How do you hold on to an exposed protein strand? Its backbone offers hydrogen bonds, but its side chains mix greasy groups with charges, and a partner has to accommodate both. That is the problem at our site on GrpE, a molecular chaperone from Gammaproteobacteria.

Here is the target: MQPQTKQEIKVPKMYLTILNHLYEIERKVGDLDEFKKITRNIEKIKNAFLLEDGNEISYEDPMGQKFDETRLDLEAHIVGTNTENLEVIDVVKPIIRVKNQLLGRSYVVQRGIVSVESK

And here is our starting minibinder: MSRLRRRRYRVDAHKDEDGISLNIDPGLHEVFFWYVLRRVESAPPGPYPMEVSYESLSPEDQELFDRYLEREQ

Backbone model:
Amino acid sequence: MQPQTKQEIKVPKMYLTILNHLYEIERKVGDLDEFKKITRNIEKIKNAFLLEDGNEISYEDPMGQKFDETRLDLEAHIVGTNTENLEVIDVVKPIIRVKNQLLGRSYVVQRGIVSVESK
Amino acid sequence: MSRLRRRRYRVDAHKDEDGISLNIDPGLHEVFFWYVLRRVESAPPGPYPMEVSYESLSPEDQELFDRYLEREQ
């Protein structure tokens, strides 16, 4: 038996599906002041996701973040002709990561799909 | 040239109807993880034992990895 130096990272299809839908719900309700309480419940559901191996899986909203070509976690479409000081102005899909909090390791399992524009 | 460009990684991936599972070396860089995941996502169900290194990457992914190395220095 080989020494146990490897780590298992699971990427369940069902969790990706649920997280993408939960992001869409959060985005839609976050646009409406009367539904602000619902965003709190969405956060609680989001934060309850744990995989069998003890890793966490969650989505991240990159809206307003800086973009440069070192961002593995984003797939970006540039709006306009200026490529300096790019910032995320629209999000089509969130970033989804699997994280091991104890070991401090994380891996992107879905790139955020975004539009970026020079500011 | 960084020693990370010469490093080889073993990844044992498995895909079934429920998703993908990867057994990785703890030091596997995110660029290589993403590379393997993309290849397995488009593949039929089954086991996918792989060995990956900088030279396994497309020119575009090599450039991405190089930018990571520059940022971390």

Every structure and binding effect here comes from computation, not experiment.

At the start, the binder's second strand pairs with target Gln7, Ile9 and Val11, while its helices cover target Leu72, Tyr107 and their neighbours. Edited residues are always the binder's, and the residues they touch are the target's.

## Candidate 1

We begin with valine 31 to phenylalanine, tyrosine 68 to tryptophan and arginine 71 to serine. Val31 grazes Leu72, Tyr68 grazes Thr70, and Arg71 hydrogen-bonds to Thr70. The prediction: a worse binder. Both new rings rest on Leu72, but the Thr70 hydrogen bond and two interactions with Lys6 disappear, perhaps outweighing the added packing.

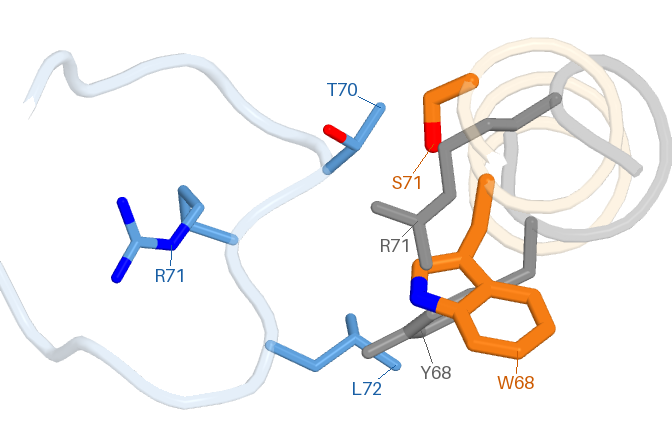
Tyrosine 68 to tryptophan and arginine 71 to serine, old side chains gray and new orange, with target Thr70, Arg71 and Leu72 in blue. Each close-up shows one of several predicted models, with close polar atoms joined by dashes; the text counts only contacts that most of the models share.

## Candidate 2

Next come aspartate 18 to glutamate, asparagine 23 to phenylalanine and leucine 28 to threonine. Asp18 and Leu28 make backbone hydrogen bonds with Lys13 and Tyr107 respectively, and Asn23 leans on Glu8. Predicted binding outlook: strongly negative. No reliable bound arrangement emerges, so contacts cannot tell us why.

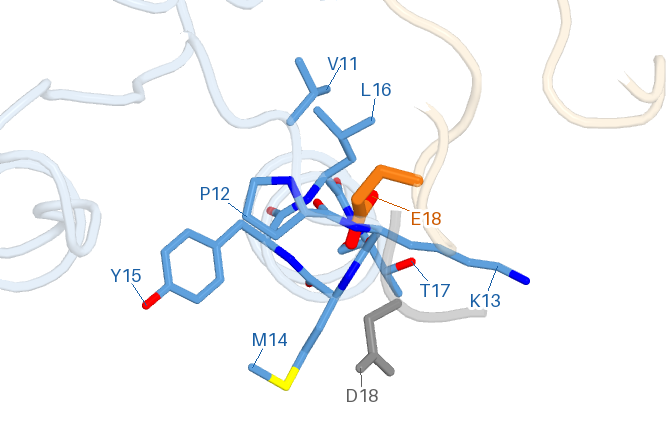
Aspartate 18 to glutamate, overlaid on the earlier pose, near target Val11 through Thr17.

## Candidate 3

Now take serine 21 to threonine, aspartate 25 to proline and proline 26 to threonine. Ser21 brushes Glu8 through Lys10, Asp25 forms a salt bridge with Lys6, and Pro26 contacts Thr5 and Arg105. This variant is predicted to gain affinity, and becomes the current lead.

Thr21 settles against Glu8 and Lys10, Pro25 meets Gln4, and Thr26 pairs backbone to backbone with Thr5. Proline has no amide hydrogen to donate, so replacing it at 26 plausibly extends the strand pairing, though we cannot separate the three edits.

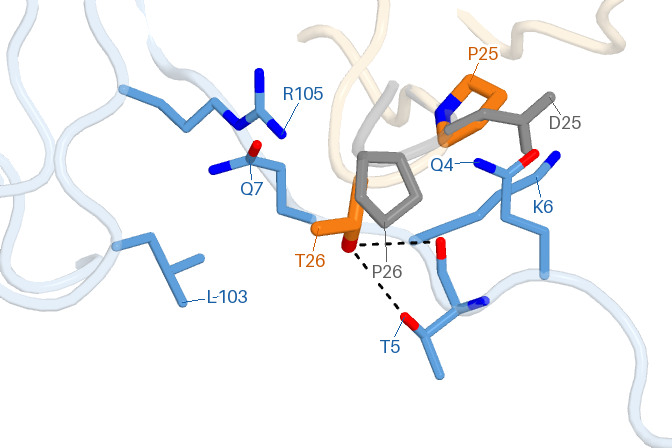
Proline 26 to threonine and aspartate 25 to proline, with target Gln4 through Gln7, Leu103 and Arg105.

## Candidate 4

Consider glutamate 17 to tryptophan, isoleucine 24 to aspartate and valine 31 to leucine. Glu17 skims Lys13 and Val31 skims Leu72, while Ile24 pairs with Gln7 and nestles against Ile9 and Tyr107. Judged against the current lead, these confer greatly diminished predicted binding. There is no dependable pose, but burying a charge beside Ile9 could be costly.

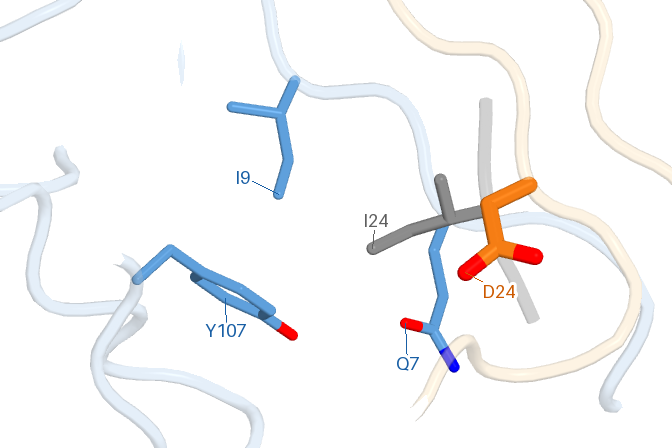
Isoleucine 24 to aspartate, with target Gln7, Ile9 and Tyr107.

## Candidate 5

Here we have threonine 21 to tryptophan, isoleucine 24 to valine and tryptophan 34 to arginine. Thr21 touches Glu8 and Lys10; Ile24 touches Gln7, Ile9 and Tyr107; Trp34 covers Leu72 and Val108 through Arg111. The prediction: a much worse binder, with no convincing pose. Weakening two hydrophobic contacts together may be responsible.

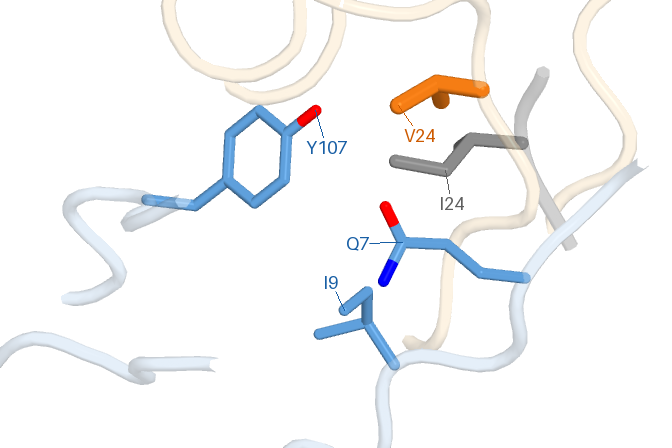
Isoleucine 24 to valine, overlaid on the earlier pose, with target Gln7, Ile9 and Tyr107.

## Candidate 6

Next are aspartate 18 to glutamate, isoleucine 24 to tryptophan and glycine 27 to phenylalanine. Asp18 pairs with Lys13, Ile24 sits as before, and Gly27 grazes Gln7, Arg105 and Tyr107. Predicted binding outlook: negative. Positions 18 and 24 keep their backbone bonds, but packing against Gln7 and two interactions with Lys6 go. The bulky rings may displace the strand.

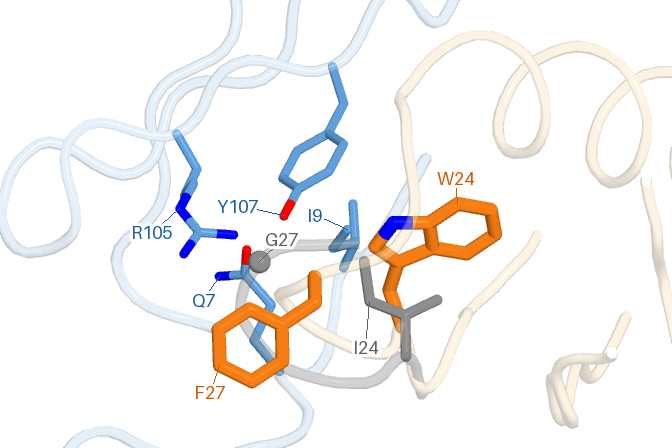
Isoleucine 24 to tryptophan and glycine 27 to phenylalanine, with target Gln7, Ile9, Arg105 and Tyr107.

## Candidate 7

Take leucine 22 to phenylalanine, glycine 27 to aspartate and tryptophan 34 to phenylalanine. Leu22 pairs with Ile9, Gly27 makes only glancing contacts, and Trp34 spans Leu72 and Val108 through Arg111. The variant is expected to gain affinity, and all three edits enter the current lead.

Phe22 keeps its backbone bond and reaches Val11. Phe34 retains Leu72 and Arg111, binder Leu37 picks up Val108, and Asp27 merely brushes Arg105. Better hydrophobic fit is a reasonable reading of the combined result.

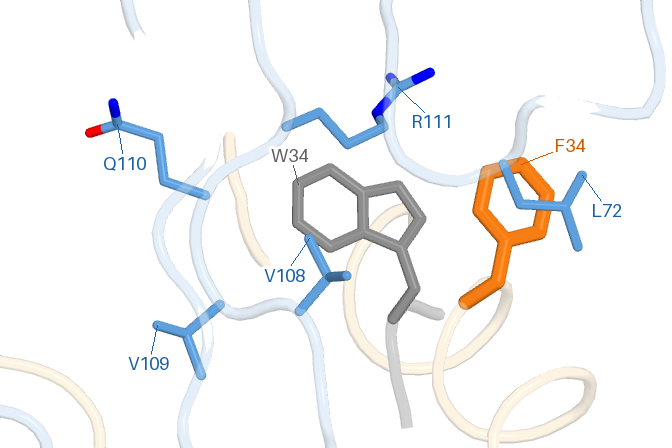
Tryptophan 34 to phenylalanine, with target Leu72 and Val108 through Arg111.

## Candidate 8

Now come phenylalanine 22 to leucine, proline 25 to aspartate and glutamate 41 to glutamine. Phe22 covers Val11, Pro25 touches Gln4 and Lys6, and Glu41 bridges to Arg111 near the like-charged Glu75. Against the current lead, these confer diminished predicted binding. Asp25 recovers the Lys6 salt bridge, which apparently cannot repay the contacts lost with Val11, Gln4 and Arg111.

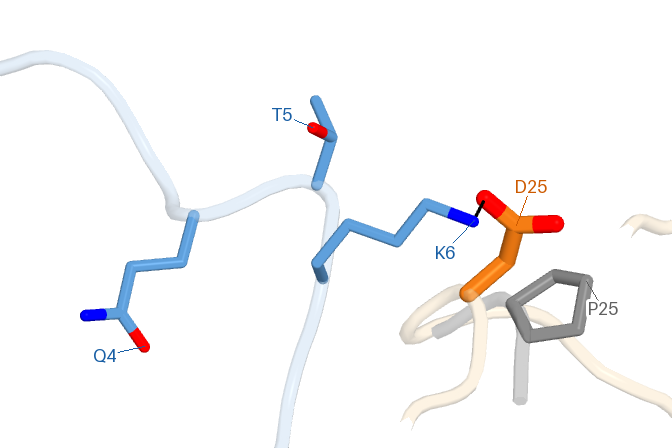
Proline 25 to aspartate, with target Gln4, Thr5 and Lys6.

## Candidate 9

Consider threonine 21 to tryptophan, isoleucine 24 to valine and phenylalanine 34 to arginine. Thr21 and Ile24 lie along the target strand, and Phe34 touches Leu72 and Arg111. The prediction: a far worse binder, without a trustworthy pose. Arginine may be repelled by target Arg111, but it has the same companions as in candidate 5, so blame stays shared.

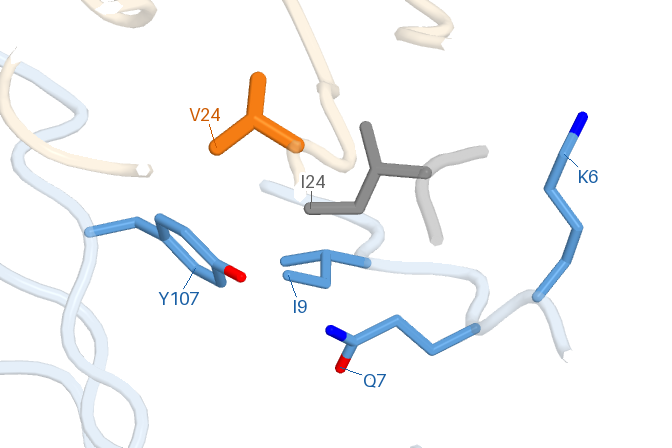
Isoleucine 24 to valine, overlaid on the earlier pose, with target Lys6, Gln7, Ile9 and Tyr107.

## Candidate 10

Next are glutamate 17 to glutamine, aspartate 18 to valine and phenylalanine 33 to leucine. Glu17 grazes Lys13, Asp18 pairs with it, and Phe33 covers Tyr107 through Val109. Computed binding outlook: strongly negative. The binder cannot be placed reliably, leaving the cause open.

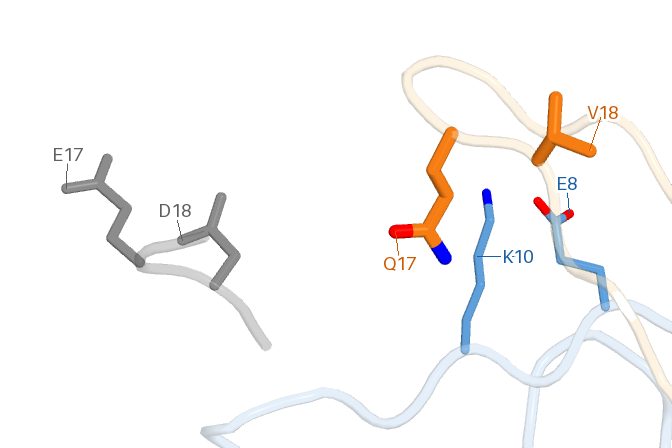
Aspartate 18 to valine and glutamate 17 to glutamine, overlaid on the earlier pose, with target Glu8 and Lys10.

## Candidate 11

Take arginine 10 to histidine, asparagine 23 to proline and proline 25 to leucine. Arg10 makes a backbone hydrogen bond to Lys6, Asn23 skims Lys6 through Glu8, and Pro25 touches Gln4 and Lys6. This variant is predicted to lose much of its affinity. Those contacts at 10 and 25 vanish, as does binder Thr26's pairing with Thr5. A mid-strand proline may distort the backbone.

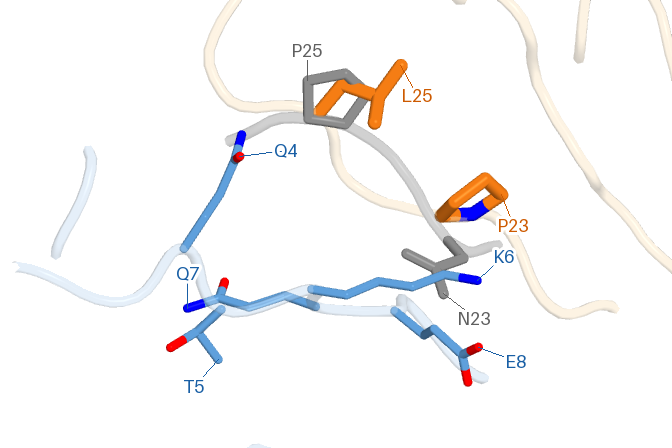
Proline 25 to leucine and asparagine 23 to proline, with target Gln4 through Glu8.

## Candidate 12

Here are tyrosine 9 to serine, arginine 10 to lysine and threonine 26 to tryptophan. Tyr9 brushes Gln4, Arg10 bonds to Lys6, and Thr26 bonds to Thr5 and Arg105. Against the current lead, these confer essentially no change in predicted binding, and are set aside. Those backbone bonds all survive, suggesting they matter more than the side chains.

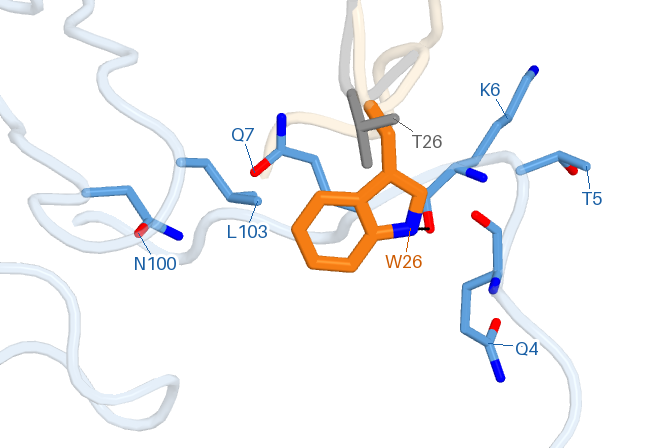
Threonine 26 to tryptophan, with target Gln4 through Gln7, Asn100 and Leu103.

## Candidate 13

Now come arginine 10 to tryptophan, isoleucine 24 to tyrosine and phenylalanine 33 to alanine. Arg10 bonds to Lys6, while Ile24 and Phe33 share the patch around Tyr107. The prediction: about the same binding, so the current lead stays. Trp10 bonds to Gln4 and Lys6, Tyr24 covers Ile9 and Tyr107, and Ala33 retains only Tyr107. Binder Phe22 now reaches Val109, perhaps compensating for the missing ring.

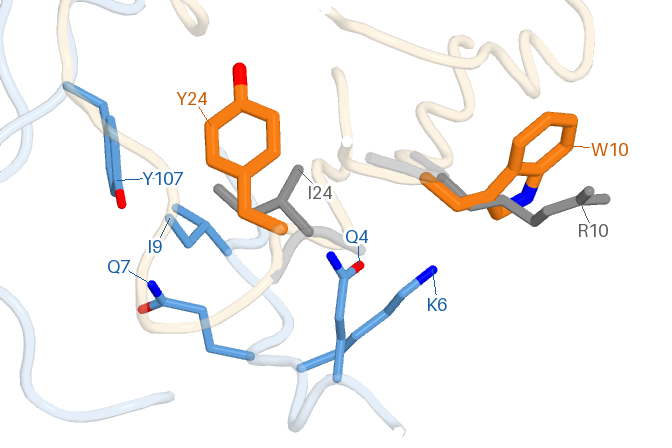
Isoleucine 24 to tyrosine and arginine 10 to tryptophan, with target Gln4, Lys6, Gln7, Ile9 and Tyr107.

## Candidate 14

Consider asparagine 23 to isoleucine, glutamate 41 to glutamine and valine 52 to isoleucine. Asn23 grazes the target strand, Glu41 lies between Arg111 and Glu75, and Val52 has no lasting contact. Predicted binding outlook: neutral, and nothing carries forward. Neither isoleucine adds contacts. Gln41 gives up both an attraction and a repulsion, which may cancel.

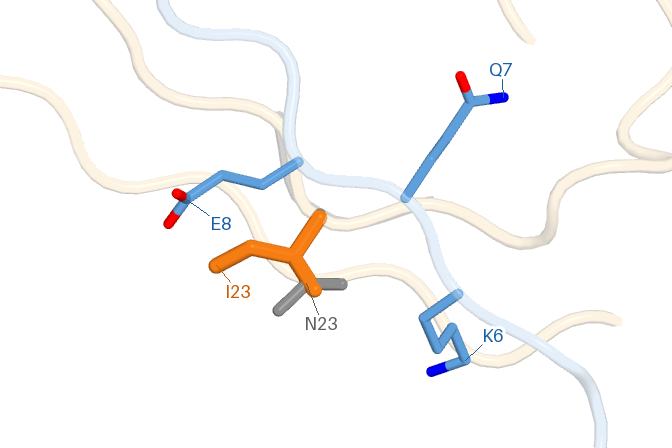
Asparagine 23 to isoleucine, with target Lys6, Gln7 and Glu8.

## Candidate 15

Next are leucine 37 to methionine, glutamate 41 to tyrosine and leucine 64 to isoleucine. Leu37 touches Val108 and Val109, Glu41 bridges to Arg111, and Leu64 touches Glu69 and Leu72. The variant is expected to roughly keep the current lead's affinity, and is not adopted. Tyr41 hydrogen-bonds to Gln110, but the bridge goes, Met37 misses Val108 and Ile64 misses Leu72, apparently an even trade.

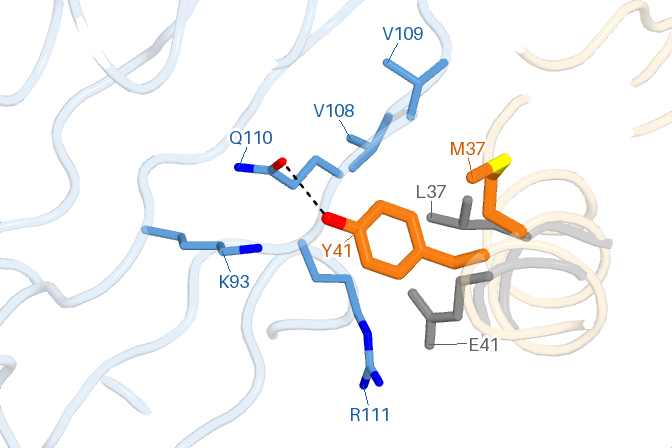
Leucine 37 to methionine and glutamate 41 to tyrosine, with target Lys93 and Val108 through Arg111.

## Candidate 16

Take aspartate 18 to glutamate, isoleucine 20 to alanine and arginine 67 to histidine. Asp18 pairs with Lys13, Ile20 pairs with Val11, and Arg67 bridges to Glu69. Against the current lead, these confer diminished modelled binding. The pairing holds, but His67 shifts to Thr70, and binder Arg71 lets go of Asp68. Losing both salt bridges to this acidic loop may contribute.

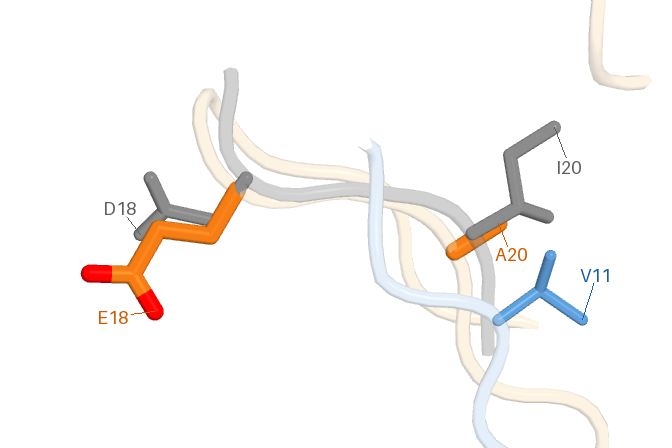
Aspartate 18 to glutamate and isoleucine 20 to alanine, with target Val11.

## Candidate 17

Here are isoleucine 20 to glutamate, phenylalanine 33 to histidine and leucine 37 to methionine. Ile20 pairs with Val11, while Phe33 and Leu37 both cover Val108 and Val109. The prediction: a far worse binder, with no dependable pose. Polar groups may be poorly tolerated in these greasy surroundings.

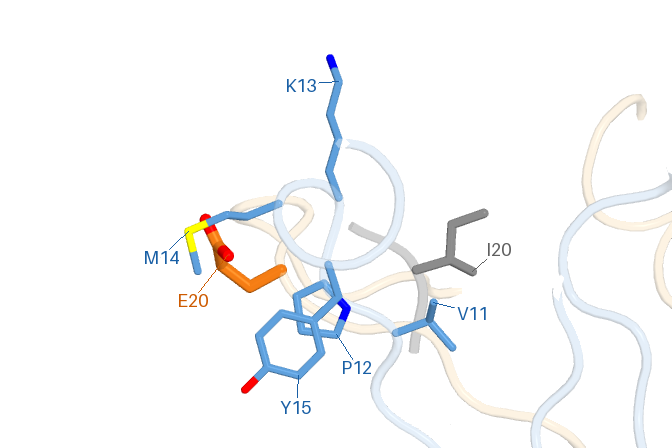
Isoleucine 20 to glutamate, overlaid on the earlier pose, near target Val11 through Tyr15.

## What this target wants

The best design is candidate 7, which includes candidate 3's edits and is predicted to bind far better than the start: MSRLRRRRYRVDAHKDEDGITFNIPTDLHEVFFFYVLRRVESAPPGPYPMEVSYESLSPEDQELFDRYLEREQ

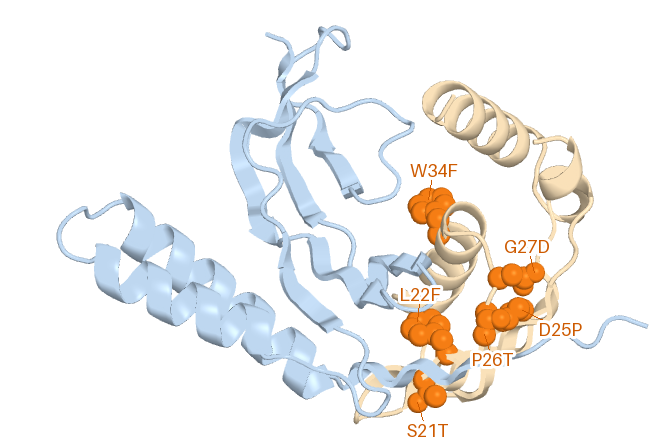
The final complex, target pale blue and binder pale orange, with side chains that differ from the start as orange spheres.

The predictions favor a long run of backbone pairing, through binder positions 18, 20, 22, 24 and 26. Along it, they favor threonine at 21, phenylalanine at 22 and proline at 25, followed by a residue with a free amide hydrogen, such as threonine or tryptophan. Position 24 suits isoleucine against target Ile9 and Tyr107, although tyrosine is tolerated in a combination that includes alanine at 33.

On the binder's helices, they favor hydrophobic side chains at 33 and 37, an aromatic ring at 34, and arginines at 67 and 71 facing the target's acidic loop.

Because every edit comes in a group, the warnings are inferences. The predictions favor keeping binder Asp18, and avoiding proline at 23 and charged side chains at 20, 24 and 34.